# Fitting a nanobody to the phosphocarrier protein HPr

How can a binder grip a surface made largely of short side chains and helix backbone? This site on HPr, a phosphocarrier protein from a Deltaproteobacteria bacterium, mixes alanines with a few larger hydrophobic residues and polar groups, and has charges at its edge. A binder must cover the nonpolar parts without leaving polar atoms stranded.

Target sequence: MIVEETFEIVNEKGMHARAAGKVVALAKQFESEIYLIKDGNAVDAKSILEMMTLAAAKGSKVTVRAEGRDAQTAVAAIGAVIEDKFGEEA

Starting nanobody: QVQLVETGGGLVQAGGSLRLSCAASGSTFSIIVVGWFRQAPGKEREFVATIFVDLGVAYYADSVKGRFTISRDNGKNMVYLQMHSLKPEDTAIYYCAAAESPEFLTEEEYDYWGQGTQVTVSS

Predicted complex (target, then binder):
Amino acid sequence: MIVEETFEIVNEKGMHARAAGKVVALAKQFESEIYLIKDGNAVDAKSILEMMTLAAAKGSKVTVRAEGRDAQTAVAAIGAVIEDKFGEEA
Amino acid sequence: QVQLVETGGGLVQAGGSLRLSCAASGSTFSIIVVGWFRQAPGKEREFVATIFVDLGVAYYADSVKGRFTISRDNGKNMVYLQMHSLKPEDTAIYYCAAAESPEFLTEEEYDYWGQGTQVTVSS
Repeated sequence: MIVEETFEIVNEKGMHARAAGKVVALAKQFESEIYLIKDGNAVDAKSILEMMTLAAAKGSKVTVRAEGRDAQTAVAAIGAVIEDKFGEEA
Repeated sequence: QVQLVETGGGLVQAGGSLRLSCAASGSTFSIIVVGWFRQAPGKEREFVATIFVDLGVAYYADSVKGRFTISRDNGKNMVYLQMHSLKPEDTAIYYCAAAESPEFLTEEEYDYWGQGTQVTVSS
């Protein structure tokens, strides 16, 4: 099963190291392959090194794509983290 | 081998607040998510909220977003559901549930269930 959904980065600092680390830790809970896609560039959501290359600033659109048995739940969970500003106040 | 006990239910006026607690005991080391479901009279049990216990990441049903907050207490095996702006349609038996997998949206994904606690919201 392949699921994807697009989210907007809404926190002031965007997808910086701490935010990327939170996404990686969450993504590793799922068996699905998970990618974040920005401007045609796809990075492995389970790789901190790849995630650090995404450079998703506030206002960026990022597509979360998952493939596997838990793909729907994986996209839902990662989307919730993005919408919650990665736990940041601003 | 996991036991869940809900507390904090009761009668509250519309617009009011309640905080539910879920105490987990037993072999809790394999638990990945703890969530809340609710069942109104004559209806199917429905998802309310879940939290990844080690990560602190929360997910909410659309009907409760902005009104309910799920949280956990590090090291005490406690999960809380803080409910604000309660409406009569929130009246239900609330169940705490725990799963050993990251799947959390449907009740069939949960391995352990509490007995439920009644929440009644009067108009």

Numbering runs sequentially along each chain and follows no antibody scheme. The site includes the target's helical Ala25, Leu26, Gln29, Thr73, Ala76, Ala77, Ala80, Val81 and Asp84, and its loop residues Phe30, Arg69 and Asp70. Each round makes a swap in the running best, initially the starting nanobody. All structures here are computed, so every effect on binding is a prediction, not a measurement.

## Round 1: Phe104 to Tyr

Problem: What happens when Phe104, in the nanobody's CDR3, becomes Tyr?

Solution: Predicted affinity falls sharply, and the swap is dropped. Phe104 rests against the target's Thr73 and Ala77, whereas the Tyr variant has no reliable pose. The added hydroxyl may find neither room nor a hydrogen-bond partner against this helix.

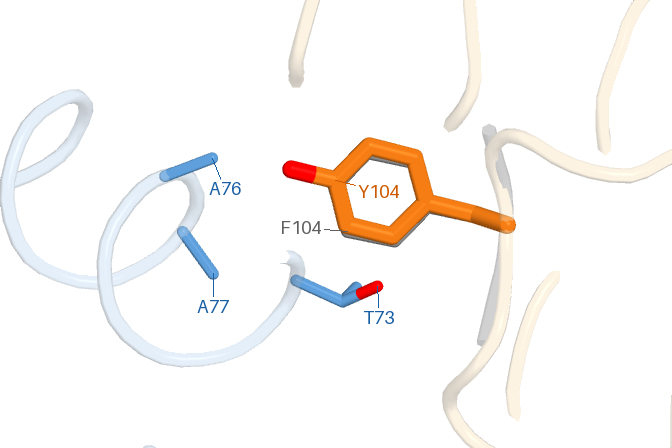
Phe104 to Tyr near Thr73, Ala76 and Ala77, with the old side chain gray, the new one orange and target residues blue. Here and below, any dashes link polar atoms that lie close in one sampled model; the text follows the consensus of the predictions, so the two can differ.

## Round 2: Phe104 to Pro

Problem: How does the nanobody fare with Phe104 changed to Pro?

Solution: It is far less likely to bind, by the model, so Phe stays. The variant cannot be placed with confidence. Proline probably covers too little of the target's Thr73 and Ala77, and it also constrains the loop's backbone.

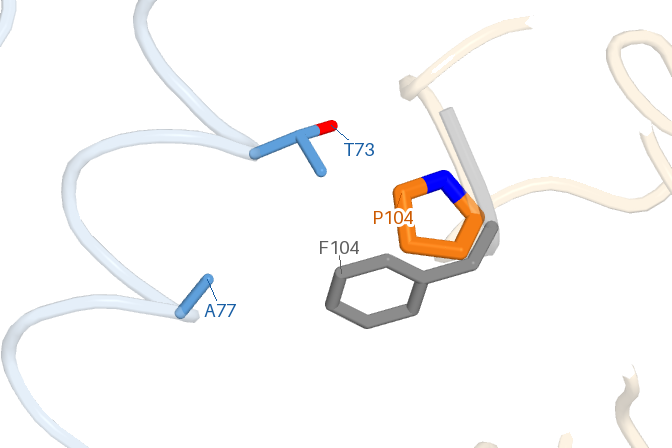
Phe104 to Pro, shown with the target's Thr73 and Ala77.

## Round 3: Pro102 to Ala

Problem: What follows from swapping CDR3's Pro102 to Ala?

Solution: Predicted binding is improved, and this variant becomes the running best. Alanine keeps proline's contacts with the target's Gln29 and Phe30. Elsewhere, the binder's Tyr59 gains the target's Ala80, its Phe52 leaves Ala77, and its Glu103 no longer brings its negative charge close to that of Asp70. Removing the proline ring may let the loop settle with less repulsion.

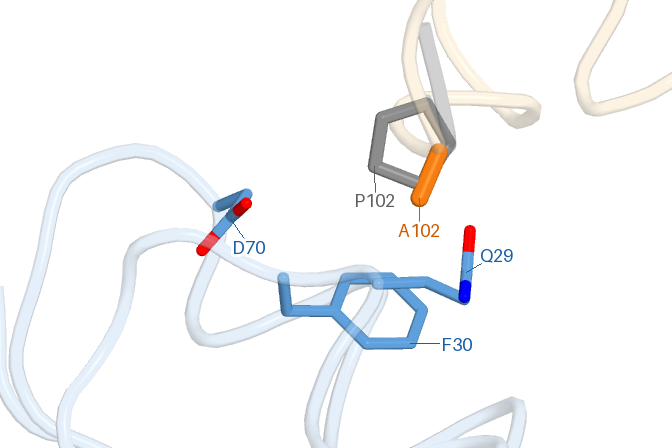
Pro102 to Ala, shown with the target's Gln29, Phe30 and Asp70.

## Round 4: Phe52 to Gln

Problem: What is the effect of changing Phe52 to Gln in CDR2?

Solution: The swap is predicted to destabilize the complex severely and is discarded. Phe52 lies against the target's Leu26, Gln29 and Phe30, but with Gln no convincing arrangement emerges. A flexible, polar amide is probably a poor substitute for a flat ring on this mostly nonpolar patch.

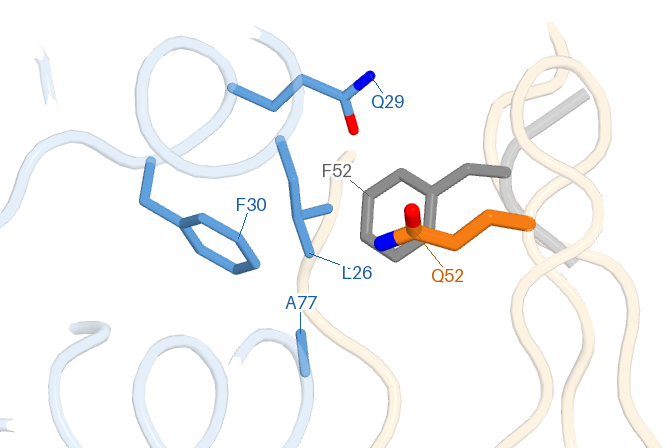
Phe52 to Gln, shown with the target's Leu26, Gln29, Phe30 and Ala77.

## Round 5: Glu109 to Gly

Problem: How does the model respond when CDR3's Glu109 becomes Gly?

Solution: Predicted binding is essentially unchanged, and the running best stands. Glu109 forms a salt bridge with the target's Arg69, while Gly makes no lasting contact, and the binder's Glu103 again nears the like charge of Asp70. The bridge seems to add little, perhaps because water competes for charges at the site's edge.

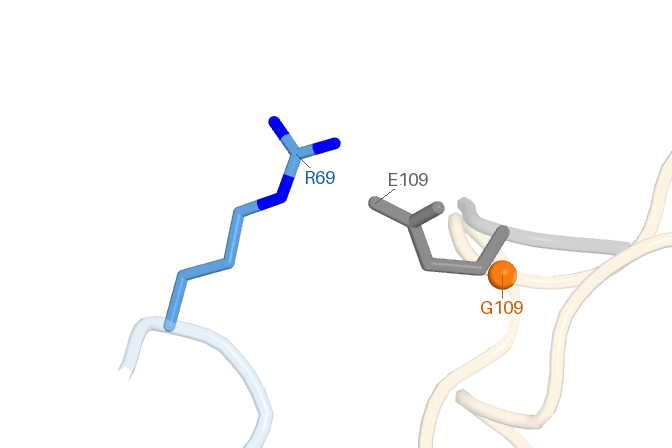
Glu109 to Gly, shown with the target's Arg69.

## Round 6: Glu103 to Trp

Problem: What comes of replacing Glu103 with Trp in CDR3?

Solution: Predicted affinity decreases greatly, so Glu is retained. Glu103 sits against the target's Asp70 and hydrogen-bonds to Thr73; the Trp variant yields no trustworthy pose. The indole cannot accept a hydrogen bond as a carboxylate does, and its bulk may add to the difficulty.

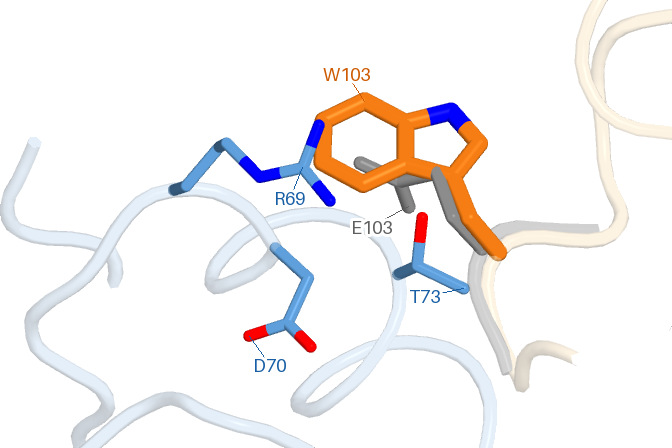
Glu103 to Trp, shown with the target's Arg69, Asp70 and Thr73.

## Round 7: Ala102 to Leu

Problem: What does swapping the binder's Ala102 to Leu do?

Solution: Predicted binding is heavily reduced, and Ala remains. Alanine fits against the target's Gln29 and Phe30, whereas Leu leaves the docking uncertain. Since Pro also fits here, the space probably admits compact residues but not a longer, branched side chain.

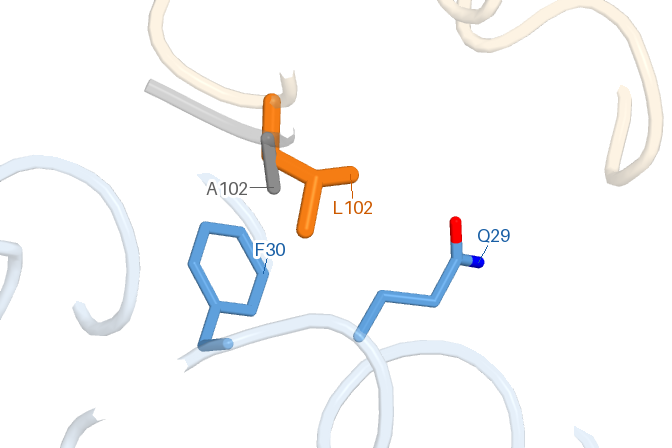
Ala102 to Leu, shown with the target's Gln29 and Phe30.

## Round 8: Glu109 to Tyr

Problem: How does changing the binder's Glu109 to Tyr affect the complex?

Solution: Predicted affinity holds about level, and the swap is not adopted. A hydrogen bond to the target's Arg69 replaces the salt bridge. With Glu, Gly and Tyr all faring alike, this position appears to contribute little to the interface.

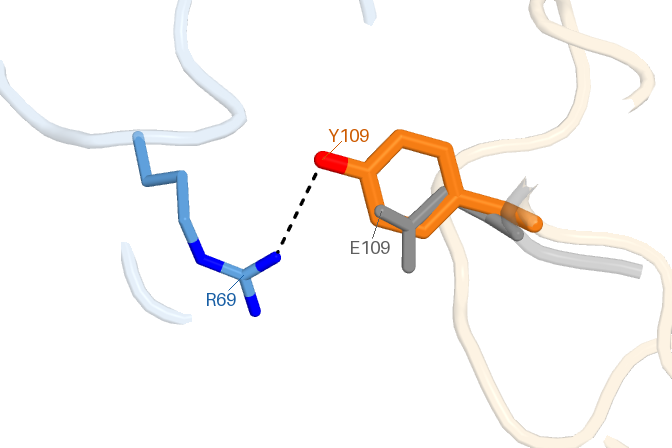
Glu109 to Tyr, shown with the target's Arg69.

## Round 9: Ala58 to Met

Problem: What happens when Ala58, in CDR2, becomes Met?

Solution: Predicted affinity rises, and Met58 joins Ala102 in the running best. Ala58 only grazes the target's Ala80, and Met just brushes Ala80 and Asp84. Such light contact hardly explains the gain. However, the binder's Val57 now reaches the target's Leu26, and its Glu103 forms a salt bridge with Arg69, so the benefit may come from a shift in how the nanobody sits.

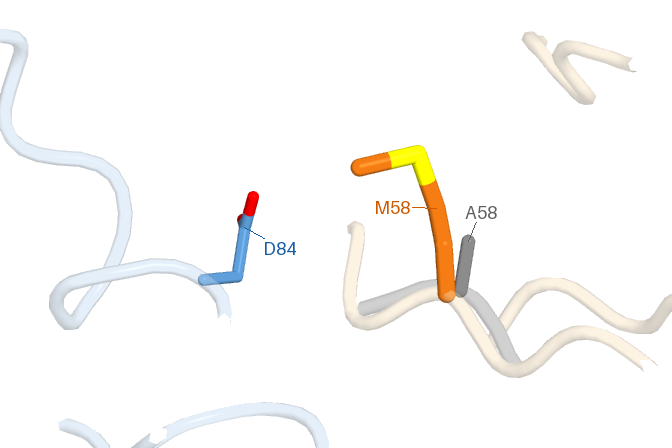
Ala58 to Met, shown with the target's Asp84.

## Round 10: Ile32 to Gln

Problem: How does the design fare with CDR1's Ile32 swapped to Gln?

Solution: The model makes it much less likely to bind, and Ile is kept. Ile32 only skims the target's Gln29, yet the variant has no dependable pose. Direct contacts do not account for this; a hydrophobic residue here may help support the nanobody's own loops.

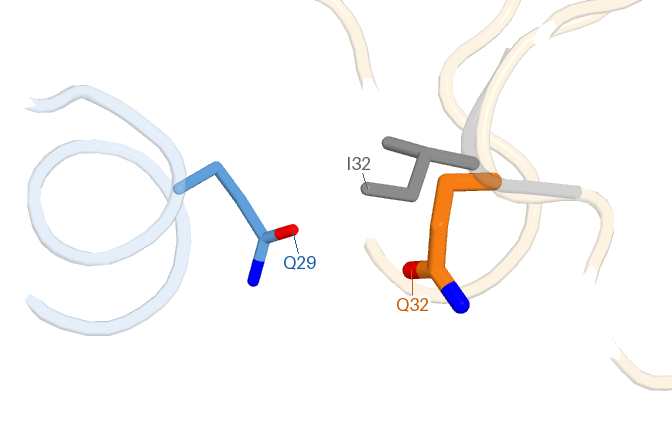
Ile32 to Gln, laid onto the earlier design's pose, with the target's Gln29.

## Round 11: Tyr59 to Leu

Problem: What results from changing Tyr59 to Leu in CDR2?

Solution: Predicted affinity falls steeply, so Tyr stays. Tyr59 covers the target's Ala76 and Ala80, while Leu meets Ala77 and Ala80. The binder's Glu103 also loses its salt bridge to Arg69, and its Leu105 loses contact with Thr73. A broad ring may span these alanines in a way that keeps CDR3 seated too.

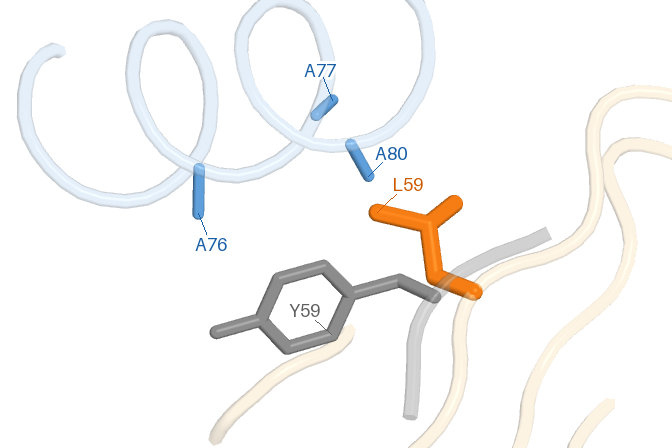
Tyr59 to Leu, shown with the target's Ala76, Ala77 and Ala80.

## Round 12: Phe104 to Thr

Problem: What is predicted when the binder's Phe104 becomes Thr?

Solution: The swap is predicted to destabilize the complex greatly and is set aside. Phe's packing on the target's Thr73 and Ala77 gives way to an unresolved pose. Threonine is small and partly polar. Taken with Tyr and Pro, it suggests that this spot needs a sizeable, wholly nonpolar side chain.

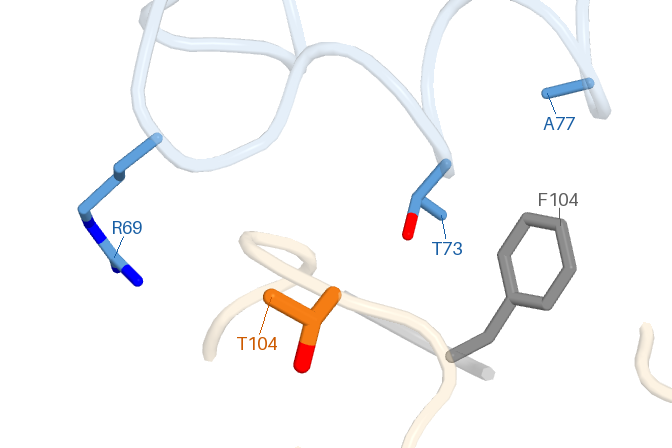
Phe104 to Thr, laid onto the earlier design's pose, with the target's Arg69, Thr73 and Ala77.

## Round 13: Ile32 to Leu

Problem: What does the model make of swapping the binder's Ile32 to Leu?

Solution: Predicted binding stays much the same, and Ile remains in the running best. Leu presses against the target's Gln29, which Ile scarcely reaches, but gains nothing evident by it. Given the Gln result, hydrophobic character seems to matter more here than closeness to the target.

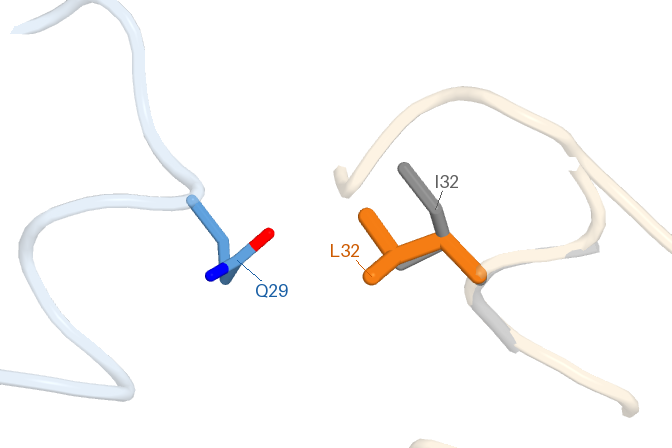
Ile32 to Leu, shown with the target's Gln29.

## Round 14: Glu103 to Val

Problem: What follows when the binder's Glu103 is replaced by Val?

Solution: Predicted affinity decreases by a wide margin, and the swap is rejected. Val touches the target's Asp70 and Thr73 but forfeits Glu's hydrogen bond to Thr73 and salt bridge to Arg69. The binder's Glu109 also loses its bridge to Arg69, and its Phe52 trades Gln29 for Ala77. Packing alone apparently cannot replace the polar bonds.

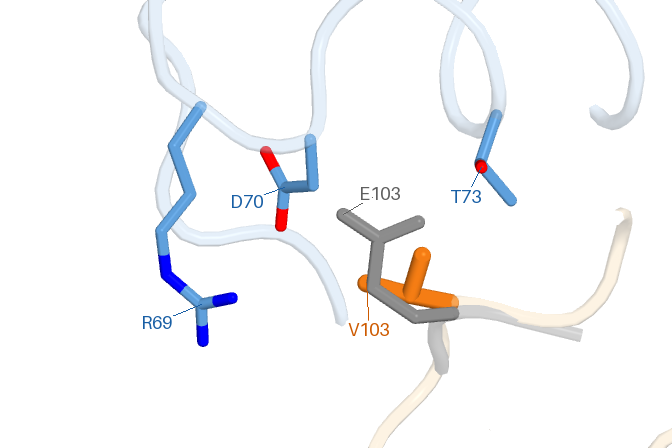
Glu103 to Val, shown with the target's Arg69, Asp70 and Thr73.

## Round 15: Glu103 to Trp

Problem: How does Glu103 to Trp fare now that the binder carries Met58?

Solution: Predicted binding is again greatly reduced, so Glu stays. Here Glu103 pairs with the target's Arg69 as well as contacting Asp70 and bonding to Thr73, and Trp once more leaves the pose in doubt. Since the much smaller Val also fares badly, loss of the carboxylate is the likely common cause.

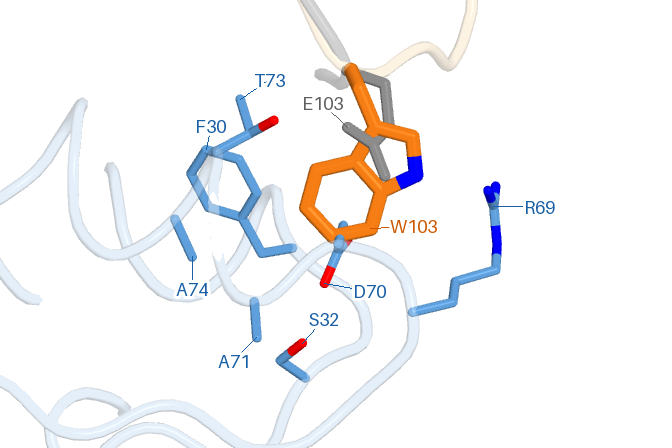
Glu103 to Trp, laid onto the earlier design's pose, with target residues including Arg69, Asp70 and Thr73.

## Round 16: Tyr59 to Gly

Problem: What is the effect of changing the binder's Tyr59 to Gly?

Solution: The variant is far less likely to bind, by the model, and is not kept. Glycine has no side chain to lay over the target's Ala76 and Ala80, and no credible pose is found. Together with Leu, it suggests that the ring's breadth matters, although backbone flexibility could also contribute.

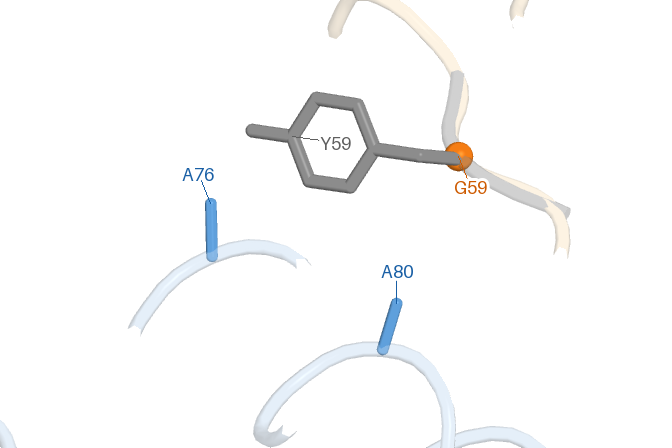
Tyr59 to Gly, laid onto the earlier design's pose, with the target's Ala76 and Ala80.

## The resulting design

The overall best carries Pro102 to Ala and Ala58 to Met. Its predicted binding is greatly improved over the start, and its interface is modelled with confidence.

Final sequence: QVQLVETGGGLVQAGGSLRLSCAASGSTFSIIVVGWFRQAPGKEREFVATIFVDLGVMYYADSVKGRFTISRDNGKNMVYLQMHSLKPEDTAIYYCAAAESAEFLTEEEYDYWGQGTQVTVSS

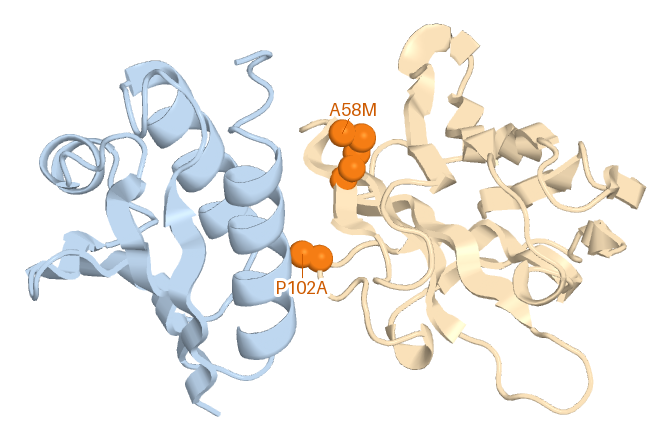
The whole final complex, with the target pale blue, the binder pale orange and the side chains that differ from the start as orange spheres.

## What this target wants

The predictions favor aromatic rings on the target's nonpolar patches: the binder's Phe52 on Leu26, Gln29 and Phe30, its Tyr59 on Ala76 and Ala80, and its Phe104 on Thr73 and Ala77. The binder's Leu55, Val57 and Leu105 add packing around them, though no round tests those positions.

They also favor a small residue at binder position 102, facing the target's Gln29 and Phe30, and Glu at 103, bonding to Thr73 and Arg69. Met is preferred to Ala at 58, possibly for indirect reasons. Position 32 accepts hydrophobic Ile or Leu, and 109 tolerates very different residues.

By the model, a binder should avoid giving up any of those rings, adding a hydroxyl at 104, crowding 102, putting a polar amide at 32, or trading the carboxylate at 103 for a hydrophobic group.